# Mutating an antibody Fv against a NIPSNAP domain protein

The target is a NIPSNAP domain-containing protein from Aneurinibacillus: MNWIQVFAEYKIIPEKRGEYLQKIKDIAIAMEKIGARNFVLQEGVDQPGLFVEMFHVPTVEAYRKIKRKRCEETGTSGGFWQSINDCIVAGTNRLNMWAFAPVDIDGSGE

The starting Fv, with its heavy (H:) and light (L:) chains each numbered sequentially, is: VH: EVQLVESGGGLVQPKGSLKLSCAASGFDLSDYFMNWVRQAPGKGLEWVARILTESRSYVTYYADSVKDRFTISRDDSQSMLYLQMNNLKTEDTAMYYCVRIDSDYWGQGTSVTVSS VL: DIQMTQSPASLSASVGETVTITCRASGNAGDEVAWFQQKQGKSPQLLVYNAKYLEDGVPSRFSGSGSGTQYSLKINSLQPEDFGSYYCQHDSLTFYTFGGGTKLEIK

Structure prediction before any mutation:
């Protein structure tokens, strides 16, 4: 099985950490609705408040739907998928997401 | 290609029982939350039940109209989704659809008629 | 639970016309709204997800819009194959909620 690994990175406003942690739980469940698995949330040791989401999706299409939902600009505040945006430190690249496919380095991939 | 194929519908008397099946192919069922949705003759769509994945401990949710009478279950190793329907009522008469989460794939449906 | 109130319940229109179907949510749906088309005797087909995104293969004459509590599906340049029923749907983390449906009849 060639799972796509997805990575999302952003910095959280310190005063909104508690609010963020509650909201990201709901977003993780919602991503599982469309095939995401193995969600892990980590915080930078060298940069407190920098959070990294890591999870897997089964297809590039699933990744594109999640990225569209999470990262595309909307005309409204308050959309579910943008519910953590008020917790993210303002600026360019506030929410970054990209995906990686496995690479067979020993000819063992089938 | 993704396919969902329901079966097990039929004619049943009130207070009877029936078990619906949904065979999934073209995707790994274990990756997805799954739903049953029904449609009474000439009526709109009504959600019936949802079952989550193993990572969410197979948690289930039910519409109030079927709670305690219907049980959704799954067998990921066989790529099957089930709906056990007990104590059936005439109001349960409908076409029943197996639906993958986010509603991008629906089966063709299986017909259940509850009549005396 | 958020309830979806869909209008109109039925609609007649001629080929080439533009029609709009609306749904009102009883609370903020968070743009978690989808639109489905169901042709007579067939399973529903997804047209729009997340309020505004067209599912792959759906003709560009369909569009979705709205936010918060009000959502719309627009069909430009109505074609004979657009006859059927349309449903809006809100997906919460636990439940689906469907609108009552709109039957679109082509004159």
């Amino acid at each position: 099985m060639n799972w796509i690994q997805v990575f999302a990175e952003y910095k959280i406003i310190p005063e909104k950490r508690g609010e963020y942690l509650q909201k990201i739980k709901d977003i993780a469940i919602a991503m599982e609705k469309i095939g995401a698995r193995n969600f892990v949330l980590q915080e930078g040791v060298d940069q407190p408040g920098l959070f990294v989401e890591m999870f897997h999706v089964p297809t590039v299409e699933a990744y594109r739907k999640i990225k569209r939902k999470r990262c595309e600009e909307t005309g409204t505040s308050g959309g579910f998928w943008q519910s953590i945006n008020d917790c993210i430190v303002a600026g360019t690249n506030r929410l970054n997401m990209w995906a990686f496919a496995p690479v067979d380095i020993d000819g063992s991939g089938e | 290609e993704v396919q969902l194929v329901e079966s097990g519908g039929g004619l049943v008397q009130p207070k009877g029982s029936l078990k619906l099946s949904c065979a999934a192919s073209g995707f790994d069922l274990s990756d997805y939350f799954m739903n049953w949705v029904r449609q009474a003759p000439g009526k709109g769509l009504e959600w019936v039940a949802r079952i989550l994945t193993e990572s969410r401990s197979y948690v289930t949710y039910y519409a109030d109209s079927v709670k305690d009478r219907f049980t959704i279950s799954r067998d990921d190793s066989q790529s099957m989704l089930y709906l056990q329907m007990n104590n059936l009522k005439t109001e349960d008469t409908a076409m029943y659809y197996c639906v993958r989460i986010d509603s991008d794939y629906w089966g063709q449906g299986t017909s259940v008629t509850v009549s005396s | 639970d958020i309830q979806m109130t869909q209008s109109p319940a039925s609609l007649s229109a001629s080929v080439g016309e533009t029609v709009t179907i609306t749904c009102r949510a009883s609370g903020n749906a968070g743009d978690e709204v989808a639109w489905f088309q169901q042709k007579q005797g067939k399973s529903p087909q997804l047209l729009v997800y997340n309020a505004k995104y067209l599912e792959d293969g759906v003709p560009s004459r369909f569009s979705g819009s709205g936010s918060g509590t009000q959502y719309s599906l627009k069909i430009n340049s109505l074609q004979p194959e657009d006859f059927g029923s349309y449903y809006c749907q809100h997906d919460s983390l636990t439940f689906y909620t469907f609108g009552g449906g709109t039957k679109l009849e082509i004159k």

All structures and changes in binding come from computation, not experiment.

## 1. H:F33S and H:I101A

The variant pairing H:F33S in CDR-H1 with H:I101A in CDR-H3 is inferior to the starting design by the score. Both mutations remove hydrophobic bulk, but neither design is reliably placed on the target, so contacts cannot explain the difference.

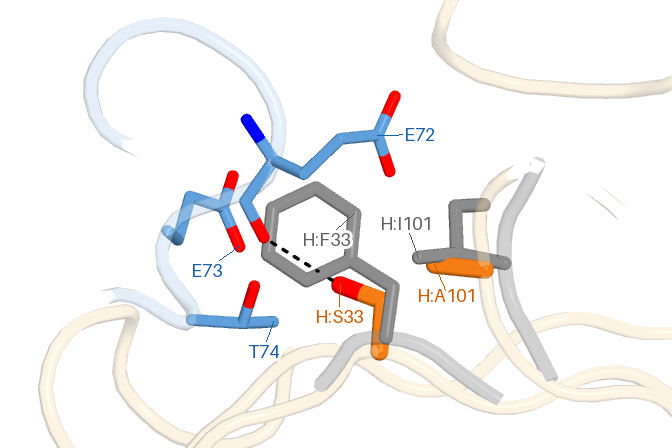
H:F33S and H:I101A near target E72, E73 and T74, with the old binder laid onto the new pose (old side chains gray, new ones orange, target residues blue). Throughout, dashed lines are the polar contacts of just the one model drawn; the description keeps to bonds found in a majority of the models.

## 2. L:N50L and L:L93M

Together, L:N50L in CDR-L2 and L:L93M in CDR-L3 give a predicted loss against the start. One removes a polar amide and the other a side-chain branch. The binding mode remains uncertain, leaving the cause open.

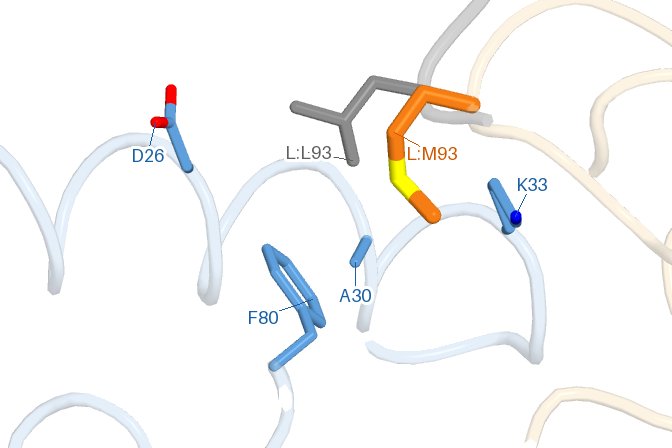
L:L93M beside target D26, A30, K33 and F80.

## 3. H:T53S

With H:T53S in CDR-H2, the Fv is less likely to bind, by the model. Serine keeps the hydroxyl and drops a methyl group, but there is no dependable pose to interpret. The starting design stays in place.

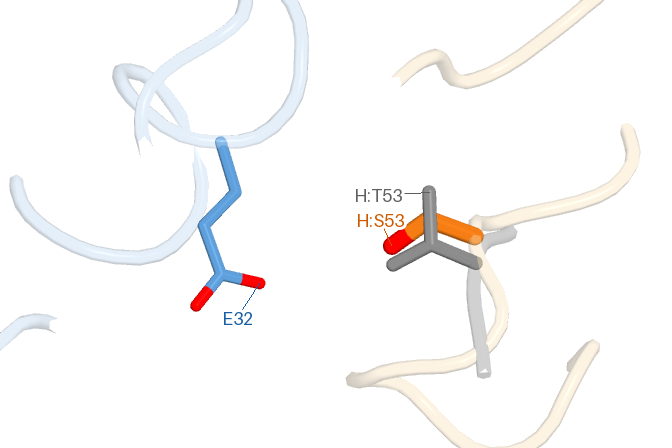
H:T53S beside target E32.

## 4. H:L52M

H:L52M in CDR-H2 brings a large predicted gain, making this the best design so far. The Fv now adopts a well-defined pose, although the methionine only grazes target I29. Its flexible, unbranched chain may help the loop settle, since so light a contact hardly explains the gain.

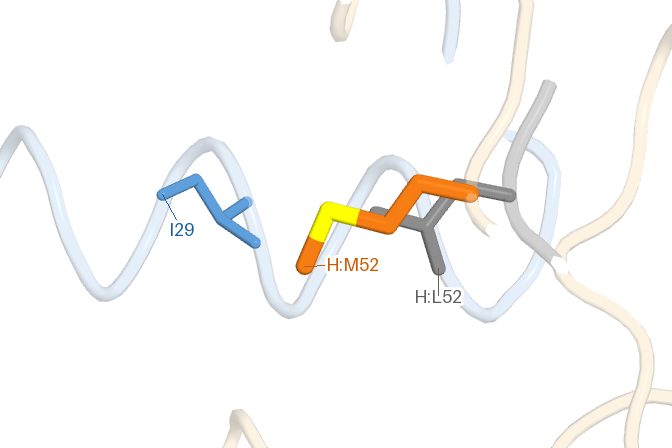
H:L52M beside target I29.

## 5. H:D31E and L:Y49Q

Adding H:D31E in CDR-H1 and L:Y49Q in the framework is predicted to weaken binding sharply. Beforehand, H:D31 rests against target W3 and forms a salt bridge with target R37, while L:Y49 lies against target K65 and hydrogen-bonds to target R68. Afterwards, the pose is uncertain. The longer acid, the missing ring or both could be responsible.

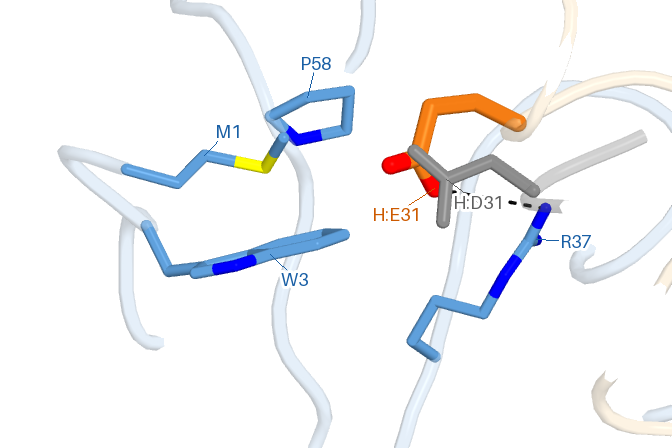
H:D31E with target M1, W3, R37 and P58.

## 6. L:Y53F

The modelled interface improves with L:Y53F in CDR-L2, which is carried forward alongside H:L52M. Tyrosine lies against target R68 and hydrogen-bonds to target E72, whereas phenylalanine packs against both. The ring therefore seems more useful than its hydroxyl. Elsewhere, a backbone hydrogen bond forms between H:D102 and target K65, and H:I101 loses its packing against target K33 and I34.

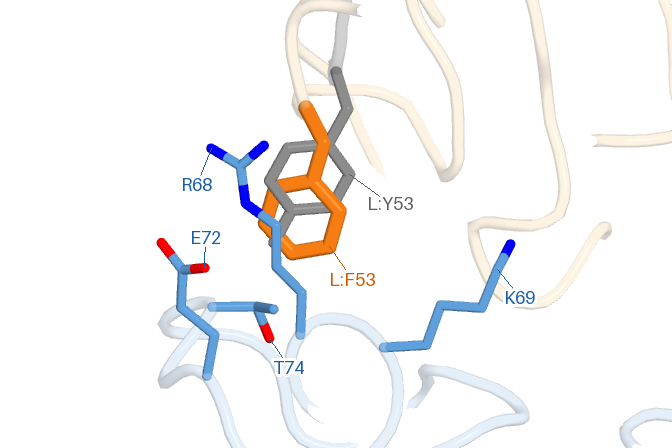
L:Y53F with target R68, K69, E72 and T74.

## 7. L:F53Q

At the same position, L:F53Q is far inferior by the score. The ring that meets target R68 and E72 gives way to an amide, and the Fv can no longer be placed reliably. Glutamine's capacity for hydrogen bonding apparently cannot replace a broad, flat surface.

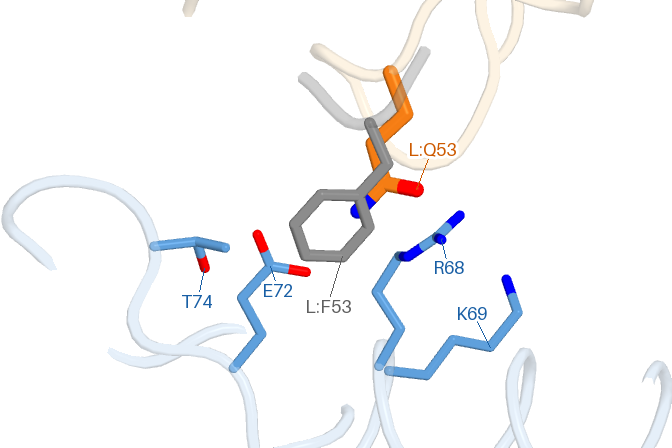
L:F53Q with target R68, K69, E72 and T74.

## 8. L:Y49Q

On its own, the framework mutation L:Y49Q causes a large predicted loss. Glutamine retains the hydrogen bond to target R68 and adds one to target K69, but gives up tyrosine's packing against target K65 and K69.

Nearby, packing is lost between L:N50 and target K69 and between L:F53 and target E72, as is the salt bridge from L:E55 to target K65. The ring probably braces the lysines' hydrocarbon stems and so organizes the surrounding contacts.

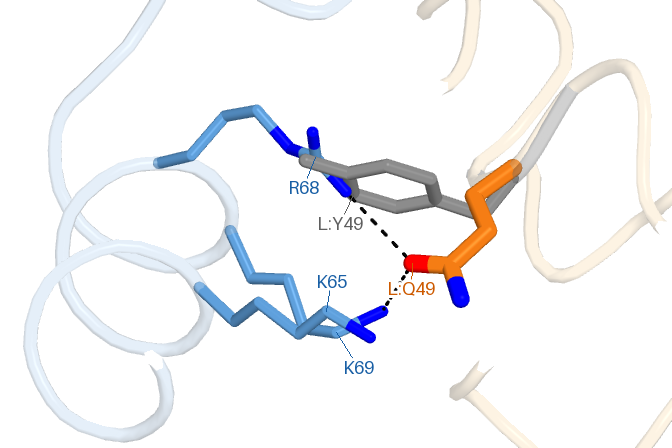
L:Y49Q with target K65, R68 and K69.

## 9. H:I101G and H:S103A

In CDR-H3, H:I101G and H:S103A are together predicted to strengthen binding greatly, and both join the best design so far. Isoleucine only brushes target I34, and glycine makes similarly faint contact with target K33 and I34. Serine's marginal touch on target K65 disappears with alanine.

Elsewhere, H:D31 gains packing against target P58, while the backbone hydrogen bond between H:D102 and target K65 is lost. These small shifts do not explain the gain. The loop may sit with less strain, but neither mutation can be credited alone.

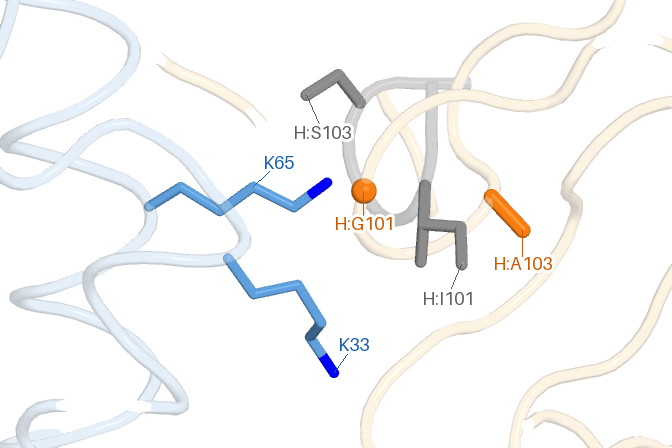
H:I101G and H:S103A with target K33 and K65.

## 10. H:S30D and H:D102N

When H:S30D in CDR-H1 accompanies H:D102N in CDR-H3, the modelled interface deteriorates severely. In the best design so far, H:S30 hydrogen-bonds to target R37, and H:D102 sits against target I34 while forming salt bridges with target K65 and K69. The variant has no trustworthy pose. Removing the lysines' countercharge is a plausible cause, though H:S30D may contribute.

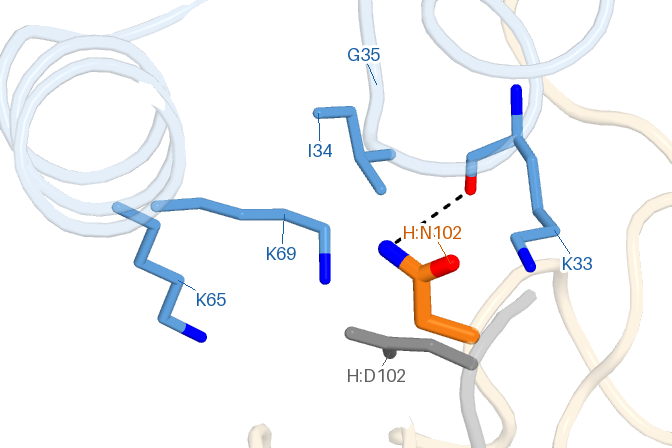
H:D102N with target K33, I34, G35, K65 and K69.

## 11. L:F53I

L:F53I in CDR-L2 leaves the Fv much less likely to bind, by the model. Phenylalanine now spans target R68, E72 and T74, whereas isoleucine leaves the pose unresolved. Taken with the glutamine result, this suggests that the site needs aromatic shape as well as hydrophobicity.

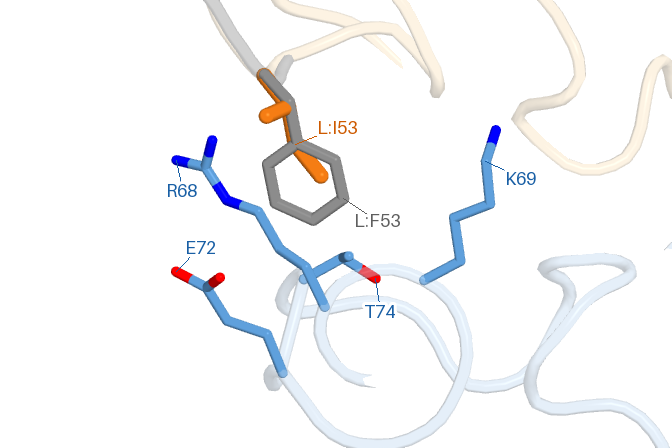
L:F53I with target R68, K69, E72 and T74, the variant laid onto the earlier design's pose.

## 12. H:D104P and L:Y49V

A large predicted loss follows H:D104P in CDR-H3 with L:Y49V in the framework. Proline cannot make aspartate's salt bridge to target K65, and it constrains the backbone. Valine lacks both the ring that meets target K65 and K69 and a hydroxyl for target R68. Either mutation could account for the now uncertain pose.

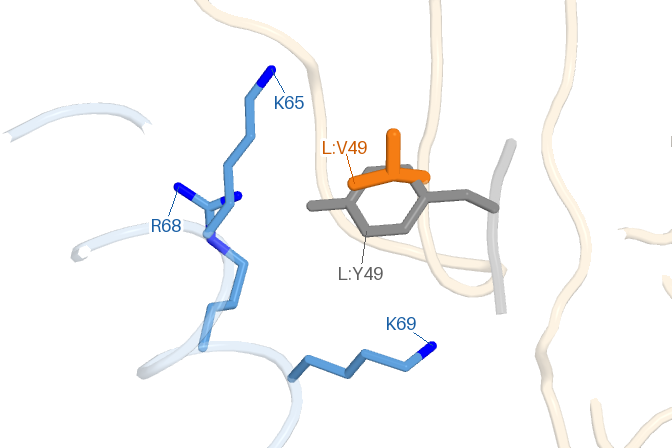
L:Y49V with target K65, R68 and K69.

## 13. L:F95L

L:F95L in CDR-L3 leaves predicted binding essentially unchanged and is not kept. Neither side chain makes a persistent contact with the target, which probably explains the tolerance.

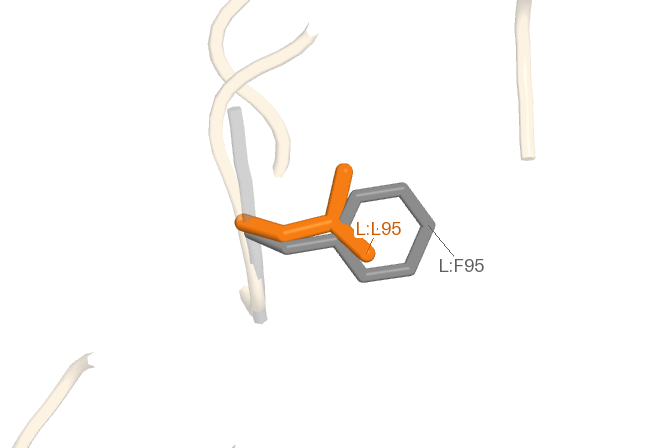
L:F95L, with no target residue close enough to be drawn.

## 14. H:D102L

The single CDR-H3 mutation H:D102L is predicted to weaken binding greatly. Leucine could in principle suit target I34, but it cannot replace aspartate's salt bridges to target K65 and K69, and no reliable pose emerges. Charge appears to matter more here than hydrophobic contact.

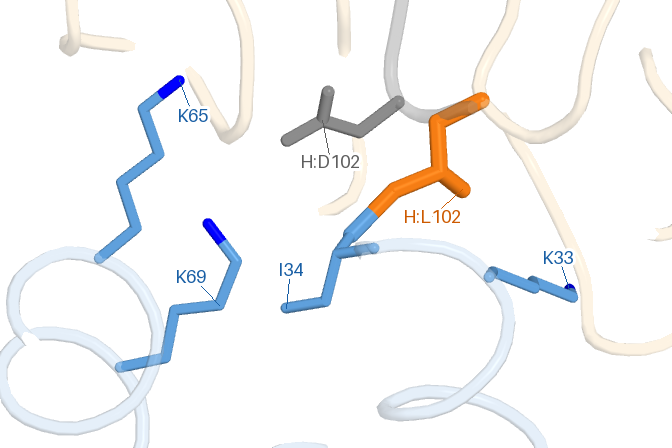
H:D102L with target K33, I34, K65 and K69.

## 15. H:D102Y

By the score, H:D102Y is far inferior to the best design so far. A bulky, neutral ring replaces the carboxylate paired with target K65 and K69, and the placement again becomes doubtful. Asparagine, leucine and tyrosine all fit the inference that this site favors a compact acid.

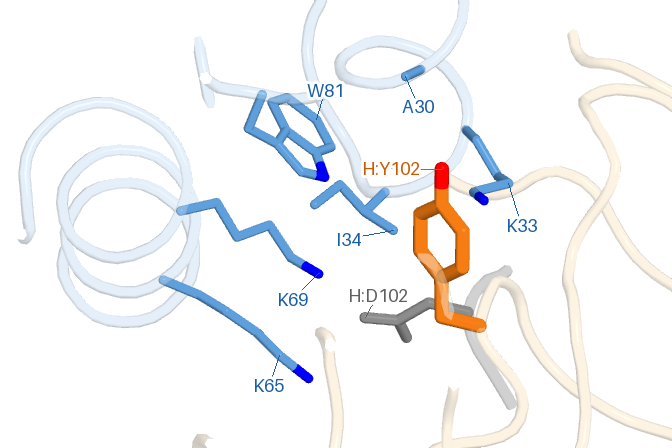
H:D102Y with target K33, I34, K65, K69 and W81, the variant laid onto the earlier design's pose.

## 16. H:D104Y and L:D91Q

With H:D104Y in CDR-H3 and L:D91Q in CDR-L3, the modelled interface deteriorates sharply. Tyrosine trades a salt bridge with target K65 for packing, and glutamine trades one with target K33 for a hydrogen bond.

L:D31 gains contact with target T76, but H:S30 loses its hydrogen bond to target R37, and H:D31 loses its backbone hydrogen bond with target G35 and its packing against target P58. The missing charges probably drive the loss, though their effects cannot be separated.

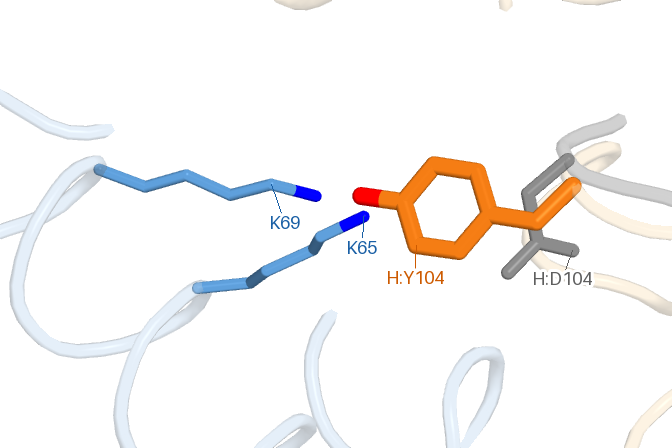
H:D104Y with target K65 and K69.

## What the target wants from a binder

The best design overall is variant 9, which carries H:L52M, H:I101G, H:S103A and L:Y53F and is far superior to the start by the score: VH: EVQLVESGGGLVQPKGSLKLSCAASGFDLSDYFMNWVRQAPGKGLEWVARIMTESRSYVTYYADSVKDRFTISRDDSQSMLYLQMNNLKTEDTAMYYCVRGDADYWGQGTSVTVSS VL: DIQMTQSPASLSASVGETVTITCRASGNAGDEVAWFQQKQGKSPQLLVYNAKFLEDGVPSRFSGSGSGTQYSLKINSLQPEDFGSYYCQHDSLTFYTFGGGTKLEIK

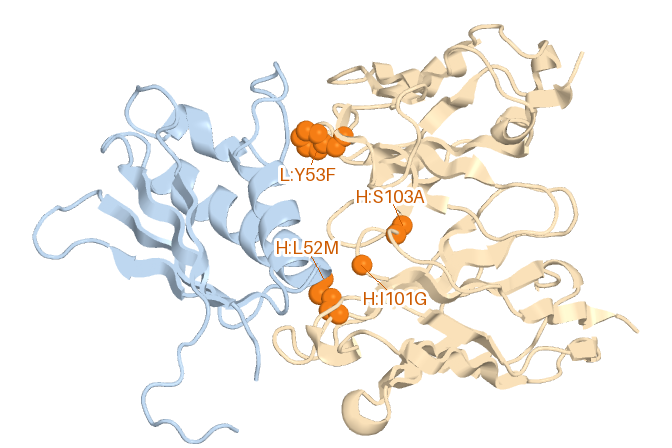
The final complex, with the target pale blue, the binder pale orange and side chains that differ from the start as orange spheres.

The predictions favor acids facing the target's basic residues. H:D102 pairs with target K65 and K69 on a helix and has the clearest support from single mutations. H:D104 and L:E55 also engage target K65, L:D91 meets target K33, and H:D28 and H:D31 meet target R37 in a loop.

They also favor aromatic rings against the long, charged side chains of that patch: tyrosine at L:49 for target K65, R68 and K69, and phenylalanine at L:53 for target R68, E72 and T74. Further packing comes from H:F33 and L:L93 around target I29, and from L:E32 against target F80 and W81, although none of these is tested alone.

Where direct contact is slight, the predictions prefer methionine at H:52 and the combination of glycine at H:101 with alanine at H:103, perhaps for the loop shapes they allow. They disfavor neutralizing the lysine-facing acids or replacing the rings at L:49 and L:53 with amide or branched side chains, even when the replacement offers a new hydrogen bond.